The target is a universal stress protein from Halobacteriales: MVTYLVGTDGAEASEIIATFLNDIAEPGDQVEVVNVLTNSDVDAAEAGEEALTAFEEGFEVDAEHRCRQLNRGRSPAEEMLEVADNVDADRLVTGLRQHSRTERIISGSVSQSLIKRIDRPVTLVPLPSYTVAEEPDASTEPTGE

The starting design is a 75-residue minibinder: SERERFKKFLRLALKEFSGLYDYDDWDEVQNEAWKLLDSKEEKRKFLEAFREAAKEARKNGGYINVEEIIDRVFQ

Predicted complex (target, then binder):
């Protein structure tokens, strides 16, 4: 039995992460999913709710799962680490958004905060916004900036 | 009315979850309560008030003050 903790910030991230977990999670595993609010913006909170719904709709393994939106006034990294301890998570899973190589290396990202305190495996799932330019028939996918 | 359903929901949650601090229970309460509000401005006030209440509960050993949240949403 493996307990996964998923952090998600949007429906696209949730769909991709759920697809990833469908390939590796087994019946009898547990999945905790969190969306962390960092402000009081209603549109962001609604997008977070949609992210949780998208995960529930995309996750197909016969495993227990619980989705929560957290509004506790701390950063996503702090909340993920606390939830991981509280549920005794075996593995962390979160999306990776690429800015520039310089900003990712220099700025204190969520990933950097996790790395400083991490004591269990973390999977960073790249989000697909960076592949639009390689397909001539690429659709209305948002460009990753 | 939506105000009365919202107030009733929070007051019932307070009765159901006694005392000290179970963030997990109150995450679920927040996730359900804000959906009972139709106005974006009331939703925003609730998200802000709940965030501040959670921060205060962390400092003061565990109370979510439901009546203060209600007052801030509808003032």
């Amino acid at each position: 039995m493996v307990t996964y903790l998923v952090g998600t910030d949007g429906a696209e991230a949730s769909e991709i992460i759920a697809t990833f977990l469908n390939d590796i999670a087994e019946p009898g595993d547990q999945v905790e999913v969190v969306n962390v609010l960092t402000n009081s913006d209603v549109d962001a909170a609604e997008a977070g709710e949609e992210a949780l719904t998208a995960f529930e709709e995309g996750f197909e393994v016969d495993a227990e799962h619980r989705c929560r939106q957290l509004n506790r006034g701390r950063s996503p990294a702090e909340e993920m680490l606390e939830v991981a301890d509280n549920v005794d998570a075996d593995r962390l899973v979160t999306g990776l958004r690429q800015h520039s190589r310089t900003e990712r290396i220099i700025s204190g990202s969520v990933s950097q905060s996790l790395i400083k305190r991490i004591d269990r495996p973390v999977t960073l799932v790249p989000l697909p916004s960076y592949t639009v330019a390689e397909e001539p028939d690429a659709s209305t996918e948002p460009t990753g900036e | 009315s939506e105000r009365e359903r919202f107030k009733k929901f929070l007051r019932l949650a307070l009765k159901e979850f006694s005392g000290l601090y179970d963030y997990d229970d109150w995450d679920e309460v927040q996730n359900e309560a804000w959906k009972l509000l139709d106005s974006k401005e009331e939703k925003r006030k609730f998200l802000e008030a709940f965030r501040e209440a959670a921060k205060e509960a962390r400092k003061n050993g565990g109370y979510i003050n439901v009546e203060e949240i209600i007052d801030r949403v509808f003032q």

The binder's second and third helices face a site with three parts. Target Leu37 to Asp41 form a loop, which leads into a helix bearing Val42, Ala45 and the acidic Asp43, Glu46 and Glu49. Alongside, an arginine-rich strand and loop run from Arg66 to Arg74. All structures and effects described here come from computation, not measurement. Each variant is compared with the reference, the best design so far, which is initially the starting design.

Problem: What does D24Y/K40L/E48Y/R58Q do to the starting design?

Solution: It is predicted to weaken binding greatly, and no reliable pose emerges. In the reference, binder Asp24 pairs with target Arg66 and Arg68, and binder Lys40 with target Asp43. Neutral replacements cannot form these salt bridges, a plausible cost, though the four mutations cannot be separated.

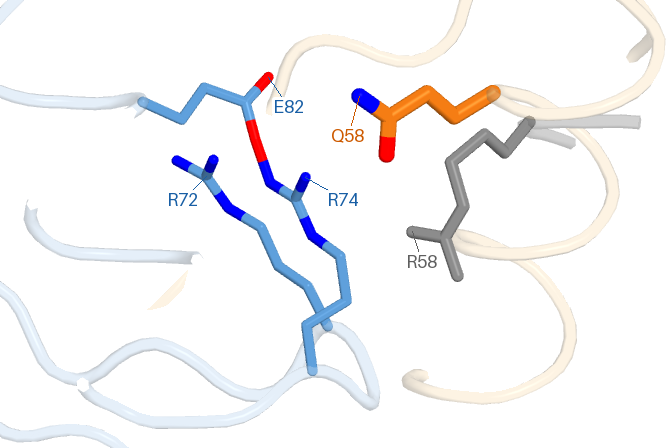
R58Q overlaid on the reference pose near target Arg72, Arg74 and Glu82, with the old side chain gray, the new one orange and target residues blue. Throughout, dashed lines are the polar contacts of just the one model drawn; the text counts only contacts that most of the models share.

Problem: How does D27K/K40N/K43R/E48K compare?

Solution: The modelled interaction gets much weaker, and the binder's placement is uncertain. Binder Asp27 normally bridges target Arg68 and Arg72, which would probably repel a lysine. Asn40 also gives up the binder's charge opposite target Asp43.

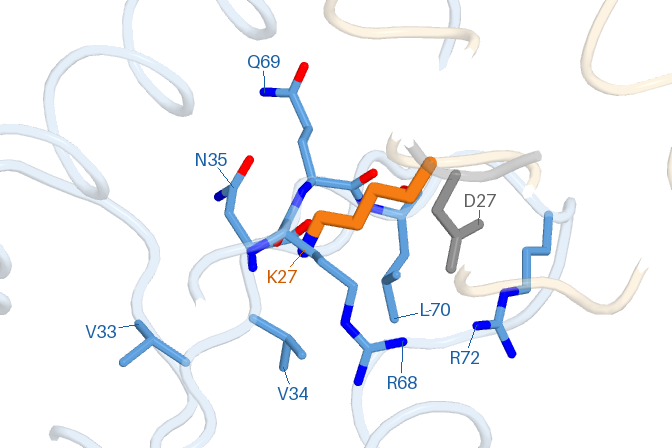
D27K overlaid on the reference pose near target Arg68, Leu70 and Arg72.

Problem: What follows from Q30N/L47Q/R51N/R58E?

Solution: Predicted binding weakens sharply, with no dependable pose. Binder Gln30, Leu47 and Arg51 all hydrogen-bond to target Asn71 in the reference, Leu47 through a backbone bond. Arg51 also reaches the backbone of target Leu37 and Asn39, a span asparagine is probably too short to cover.

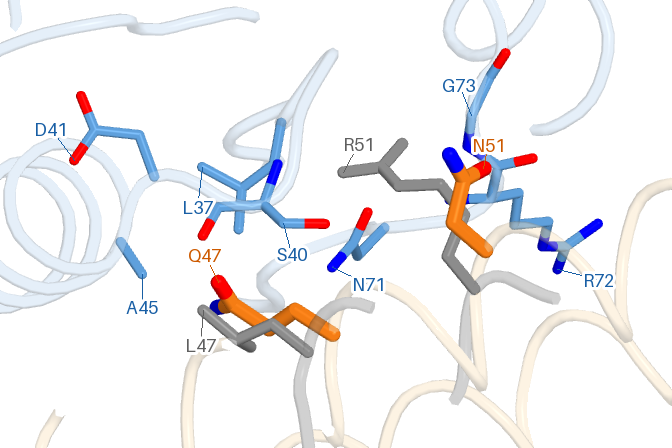
L47Q and R51N near target Leu37, Ser40 and Asn71.

Problem: What about two charge reversals, K40E/R51E?

Solution: The modelled interaction gets far weaker and has no clear geometry. Binder Glu40 would face target Asp43, like charge against like. Binder Glu51 cannot donate the hydrogen bonds that arginine offers the target's loop backbone. Either could be responsible.

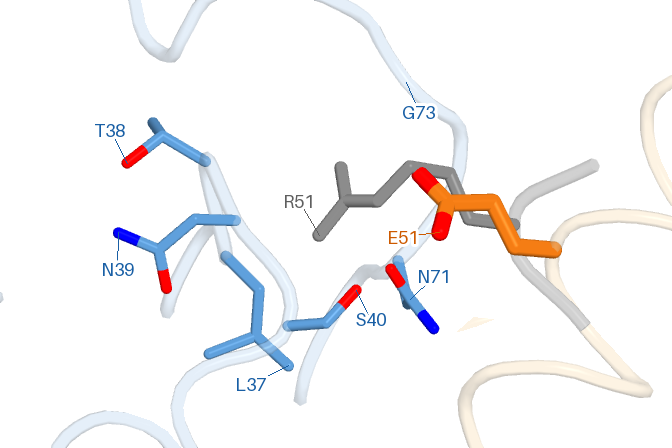
R51E overlaid on the reference pose near target Leu37, Asn39 and Asn71.

Problem: How does W34F/K40R fare?

Solution: It is predicted to strengthen binding and becomes the reference. Binder Phe34 lies against target Ala45, Glu46 and Glu49 as tryptophan did, although the hydrogen bond to Glu49 goes, as does binder Lys35's salt bridge to it. Binder Arg40 keeps the pairing with target Asp43 and adds Glu46, while binder Leu47 gains target Ala45. Arginine's broad charged tip may suit this acidic helix, but neither mutation is tested alone.

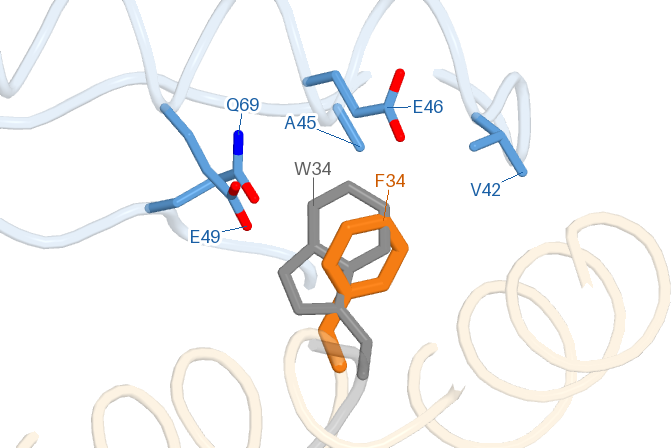
W34F beside target Ala45, Glu46 and Glu49.

Problem: What happens with the larger side chains of L47F/F50W?

Solution: Modelled binding gets much weaker. Binder Phe47 gains target Leu37 but loses Val42, and binder Phe34 loses target Glu46 and Glu49. Binder position 50 only grazes target Asn71, before and after. The added bulk may disturb the fit against the target's helix.

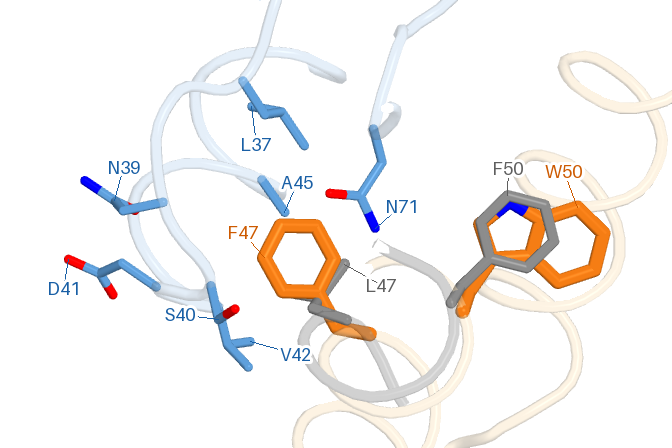
L47F and F50W near target Leu37, Val42, Ala45 and Asn71.

Problem: What is the effect of Y23I/E28D/R40V/R51N?

Solution: A large loss of binding is predicted, without a trustworthy pose. Binder Val40 cannot pair with target Asp43 or Glu46, and Asn51 again shortens the binder's arginine beside target Asn71 and Gly73. Both are suspects, though the other mutations may contribute.

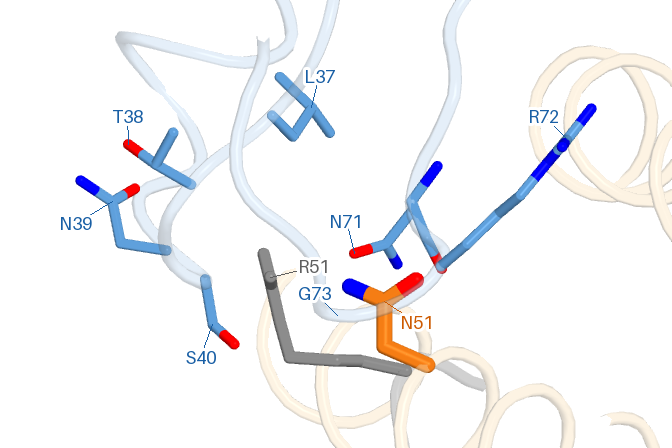
R51N overlaid on the reference pose near target Thr38, Asn71 and Gly73.

Problem: Does Q30H/E48Q change anything?

Solution: Predicted binding is about the same, and the reference stays. Binder His30 touches and hydrogen-bonds to target Asn71 just as glutamine does. Binder Gln48 only brushes target Ser40, where glutamate rests, so that contact and that charge seem dispensable.

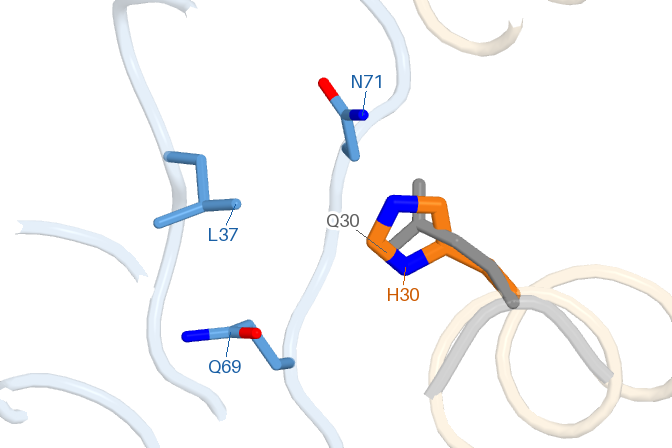
Q30H near target Gln69 and Asn71.

Problem: What do two tyrosines, D27Y/R44Y, bring?

Solution: The modelled interaction gets weaker. Binder Tyr27 trades salt bridges with target Arg68 and Arg72 for packing and a hydrogen bond to target Glu49. Binder Glu28 loses target Arg66, and binder Asn31 loses target Gln69. Binder Tyr44 settles against target Ser40 and binder Tyr23 gains contacts, but these apparently cannot replace the lost polar pairs.

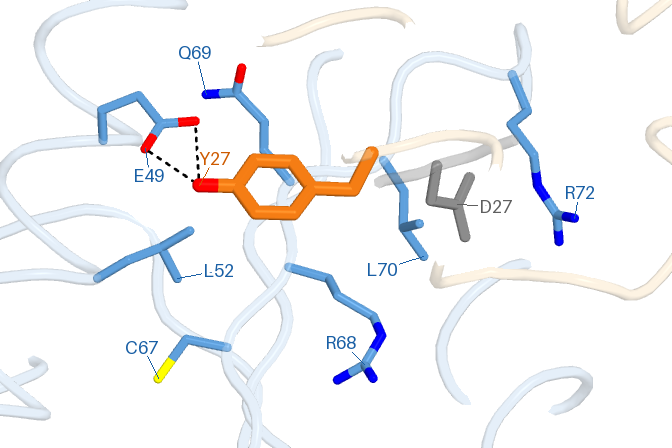
D27Y near target Glu49, Arg68, Gln69 and Arg72.

Problem: Where does Y23L/K45R/A53G/A54V lead?

Solution: Predicted binding strengthens, making this variant the reference. Binder Leu23 and Val54 both rest on target Arg72, as their predecessors did, while binder positions 45 and 53 make no consistent contact. Elsewhere, binder Asp27 adds packing on target Arg68, and binder Arg44 and Arg51 engage target Ser40, though Arg51 leaves Thr38. A better fit around Arg72 is possible, but no single mutation can take the credit.

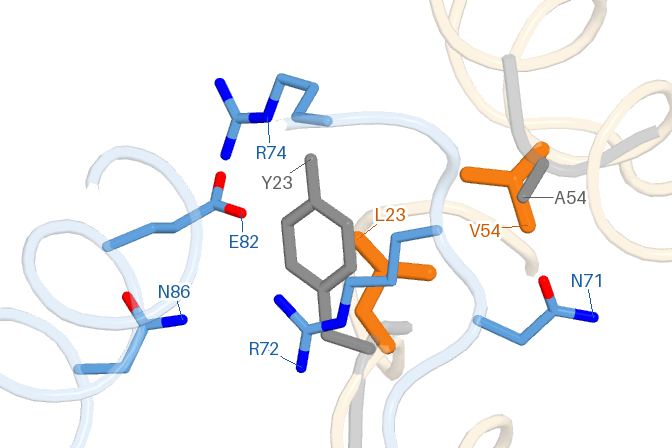
A54V and Y23L near target Arg72, Arg74 and Asn86.

Problem: How does N31A/V54D perform?

Solution: It is predicted to weaken binding. Binder Ala31 lacks asparagine's hydrogen bond to the backbone of target Gln69. Binder Asp54 makes only glancing contact with target Arg72 and forms no salt bridge, suggesting that this position is better suited to nonpolar packing.

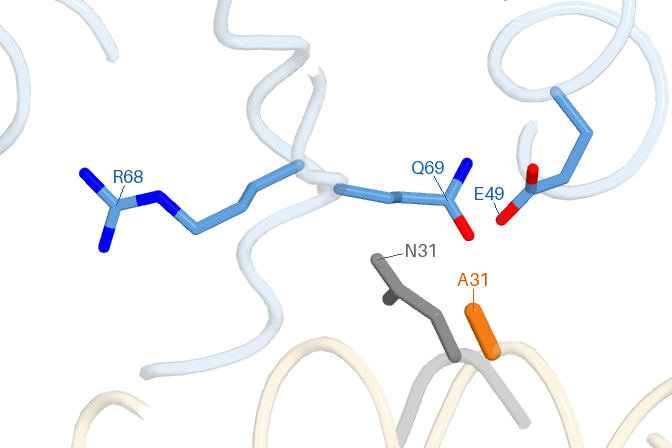
N31A near target Glu49, Arg68 and Gln69.

Problem: What results from E28D/K35R/R44V/K55Y?

Solution: The modelled interaction gets much weaker. Binder Asp28 keeps the salt bridge to target Arg66, and binder Arg35 and Lys43 gain bridges to target Glu49 and Glu46. However, binder Val44 slips from target Ser40, binder Tyr55 leaves target Gly73, and binder Leu47, Arg51 and Arg58 each lose a packing contact. Extra salt bridges apparently cannot offset a looser third helix.

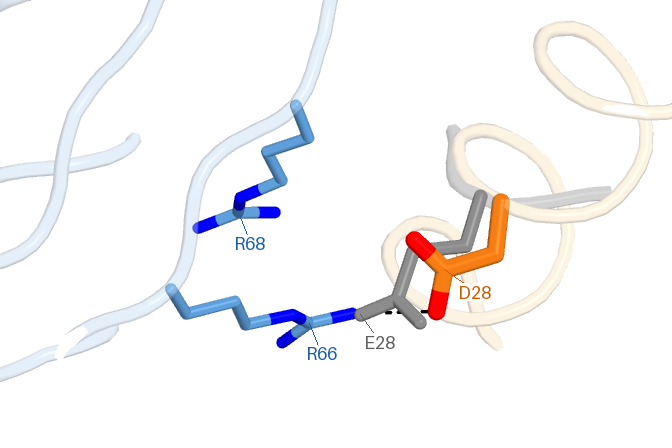
E28D beside target Arg66 and Arg68.

Problem: What should we expect from L10V/F17L/D24E/Q30F?

Solution: Predicted binding weakens greatly, and the pose is unresolved. Binder Phe30 cannot make the side-chain hydrogen bond to target Asn71, and Glu24 lengthens the binder's acid beside target Arg68 and Arg72. Binder positions 10 and 17 have no steady target contact, so any effect there is probably indirect.

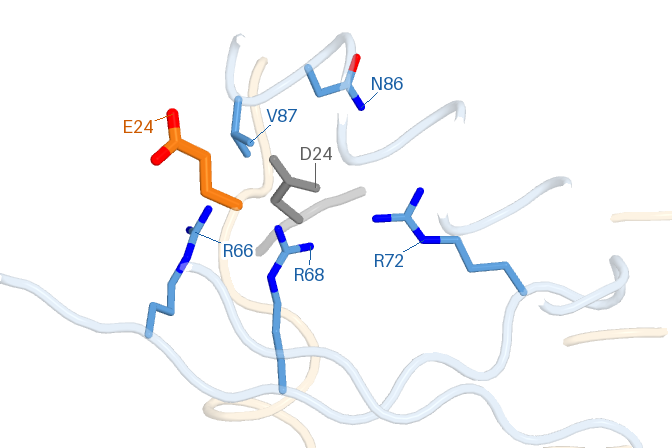
D24E overlaid on the reference pose near target Arg66, Arg68 and Arg72.

Problem: And L10V/K55M?

Solution: The modelled interaction is essentially unchanged, so the reference is kept. Binder Met55 covers target Gly73 as lysine does, suggesting that a flexible chain suffices without charge. Binder Glu28 loses its bridge to target Arg66 at no evident net cost. Binder Val10 stays off the interface and now looks an unlikely cause of the previous result.

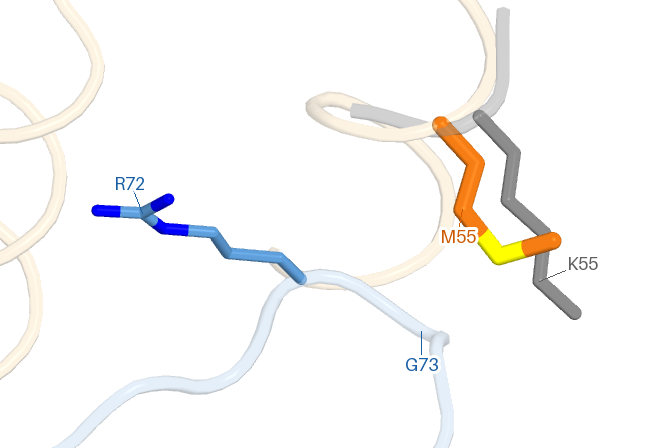
K55M near target Arg72 and Gly73.

Problem: What does R44E/F50M do?

Solution: Binding is predicted to weaken. Binder Glu44 hardly reaches target Ser40, which arginine lies against, and binder Met50 remains marginal beside target Asn71. Binder Leu47 loses target Val42, and binder Asp24 and Asp27 lose their packing on target Arg68. The local changes do not readily explain those distant losses.

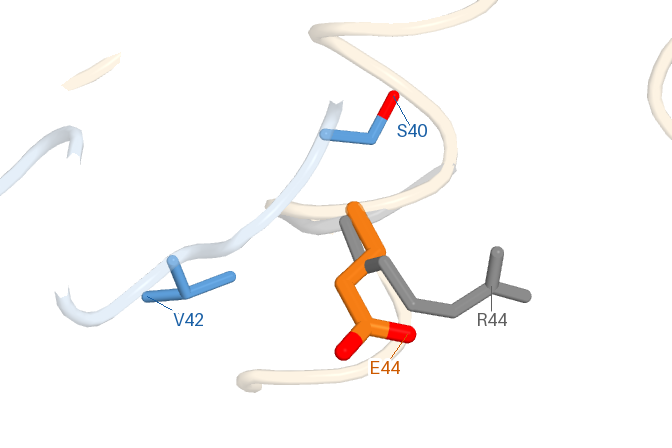
R44E near target Ser40 and Val42.

Problem: How does D24E/D27L/F34I/F50L compare?

Solution: The modelled interaction gets far weaker, with no credible pose. Both binder aspartates that pair with target Arg68 and Arg72 are altered, one lengthened and one made nonpolar. Binder Ile34 also replaces the ring lying on the target's helix, so several causes are possible.

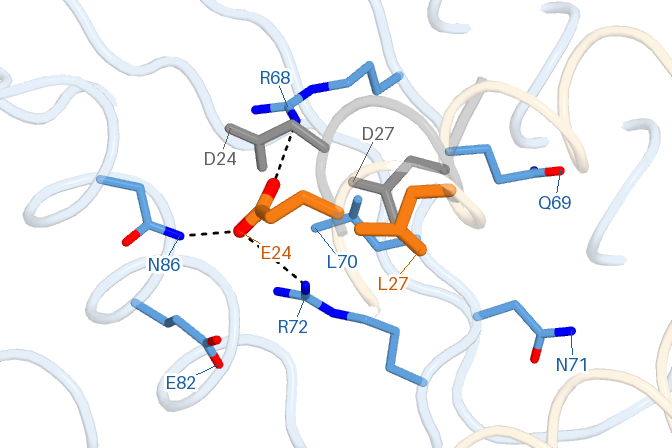
D24E and D27L near target Arg68, Leu70 and Arg72.

Problem: What comes of D27E/Q30N/F34V/L47T?

Solution: It is predicted to weaken binding severely, and no pose is well supported. Binder Glu27 and Asn30 keep their chemistry but change their reach toward target Arg68, Arg72 and Asn71. Binder Val34 and Thr47 offer less surface to the helix around target Ala45. Shape may matter as much as chemical class.

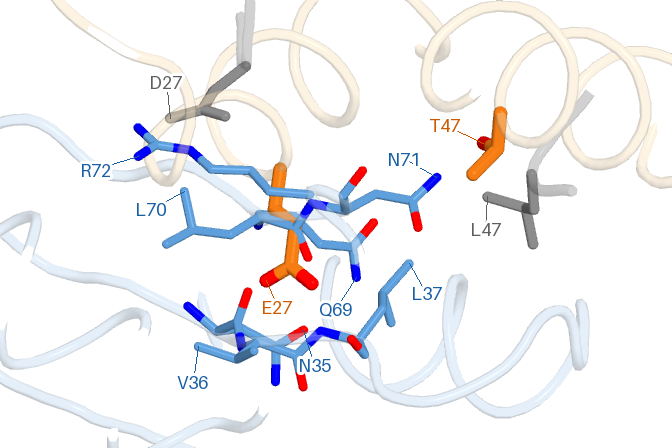
L47T and D27E overlaid on the reference pose near target Leu37, Leu70, Asn71 and Arg72.

The best design overall combines W34F/K40R with Y23L/K45R/A53G/A54V. It has a confidently modelled interface and is predicted to bind more strongly than the starting design: SERERFKKFLRLALKEFSGLYDLDDWDEVQNEAFKLLDSREEKRRFLEAFREGVKEARKNGGYINVEEIIDRVFQ

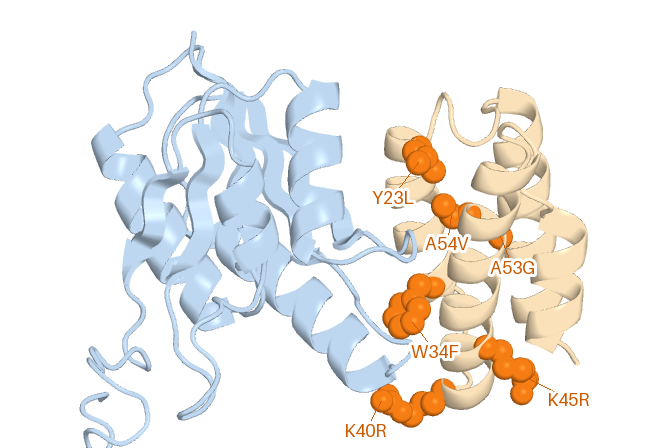
The final complex, with the target pale blue, the binder pale orange and side chains that differ from the start as orange spheres.

What does this target want? Since every variant carries several mutations, preferences at single positions are inferences. The predictions favor aspartates at binder positions 24 and 27, facing target Arg68 and Arg72, and arginine at 40, facing target Asp43 and Glu46. Binder Phe34 and Leu47 cover the target's helix, while binder Leu23 and Val54 provide nonpolar packing on target Arg72.

They also favor precise hydrogen bonding: binder Arg51 to target Asn39, Ser40 and Asn71, glutamine or histidine at binder position 30 to Asn71, and binder Asn31 to the backbone of target Gln69. Binder Arg44 is worth keeping against target Ser40, whereas positions 10, 48 and 55 tolerate some change. On these predictions, avoid removing or reversing the paired charges at 24, 27 and 40, shortening Arg51, placing an acid at 54, or swapping Phe34 and Leu47 for side chains of very different shape.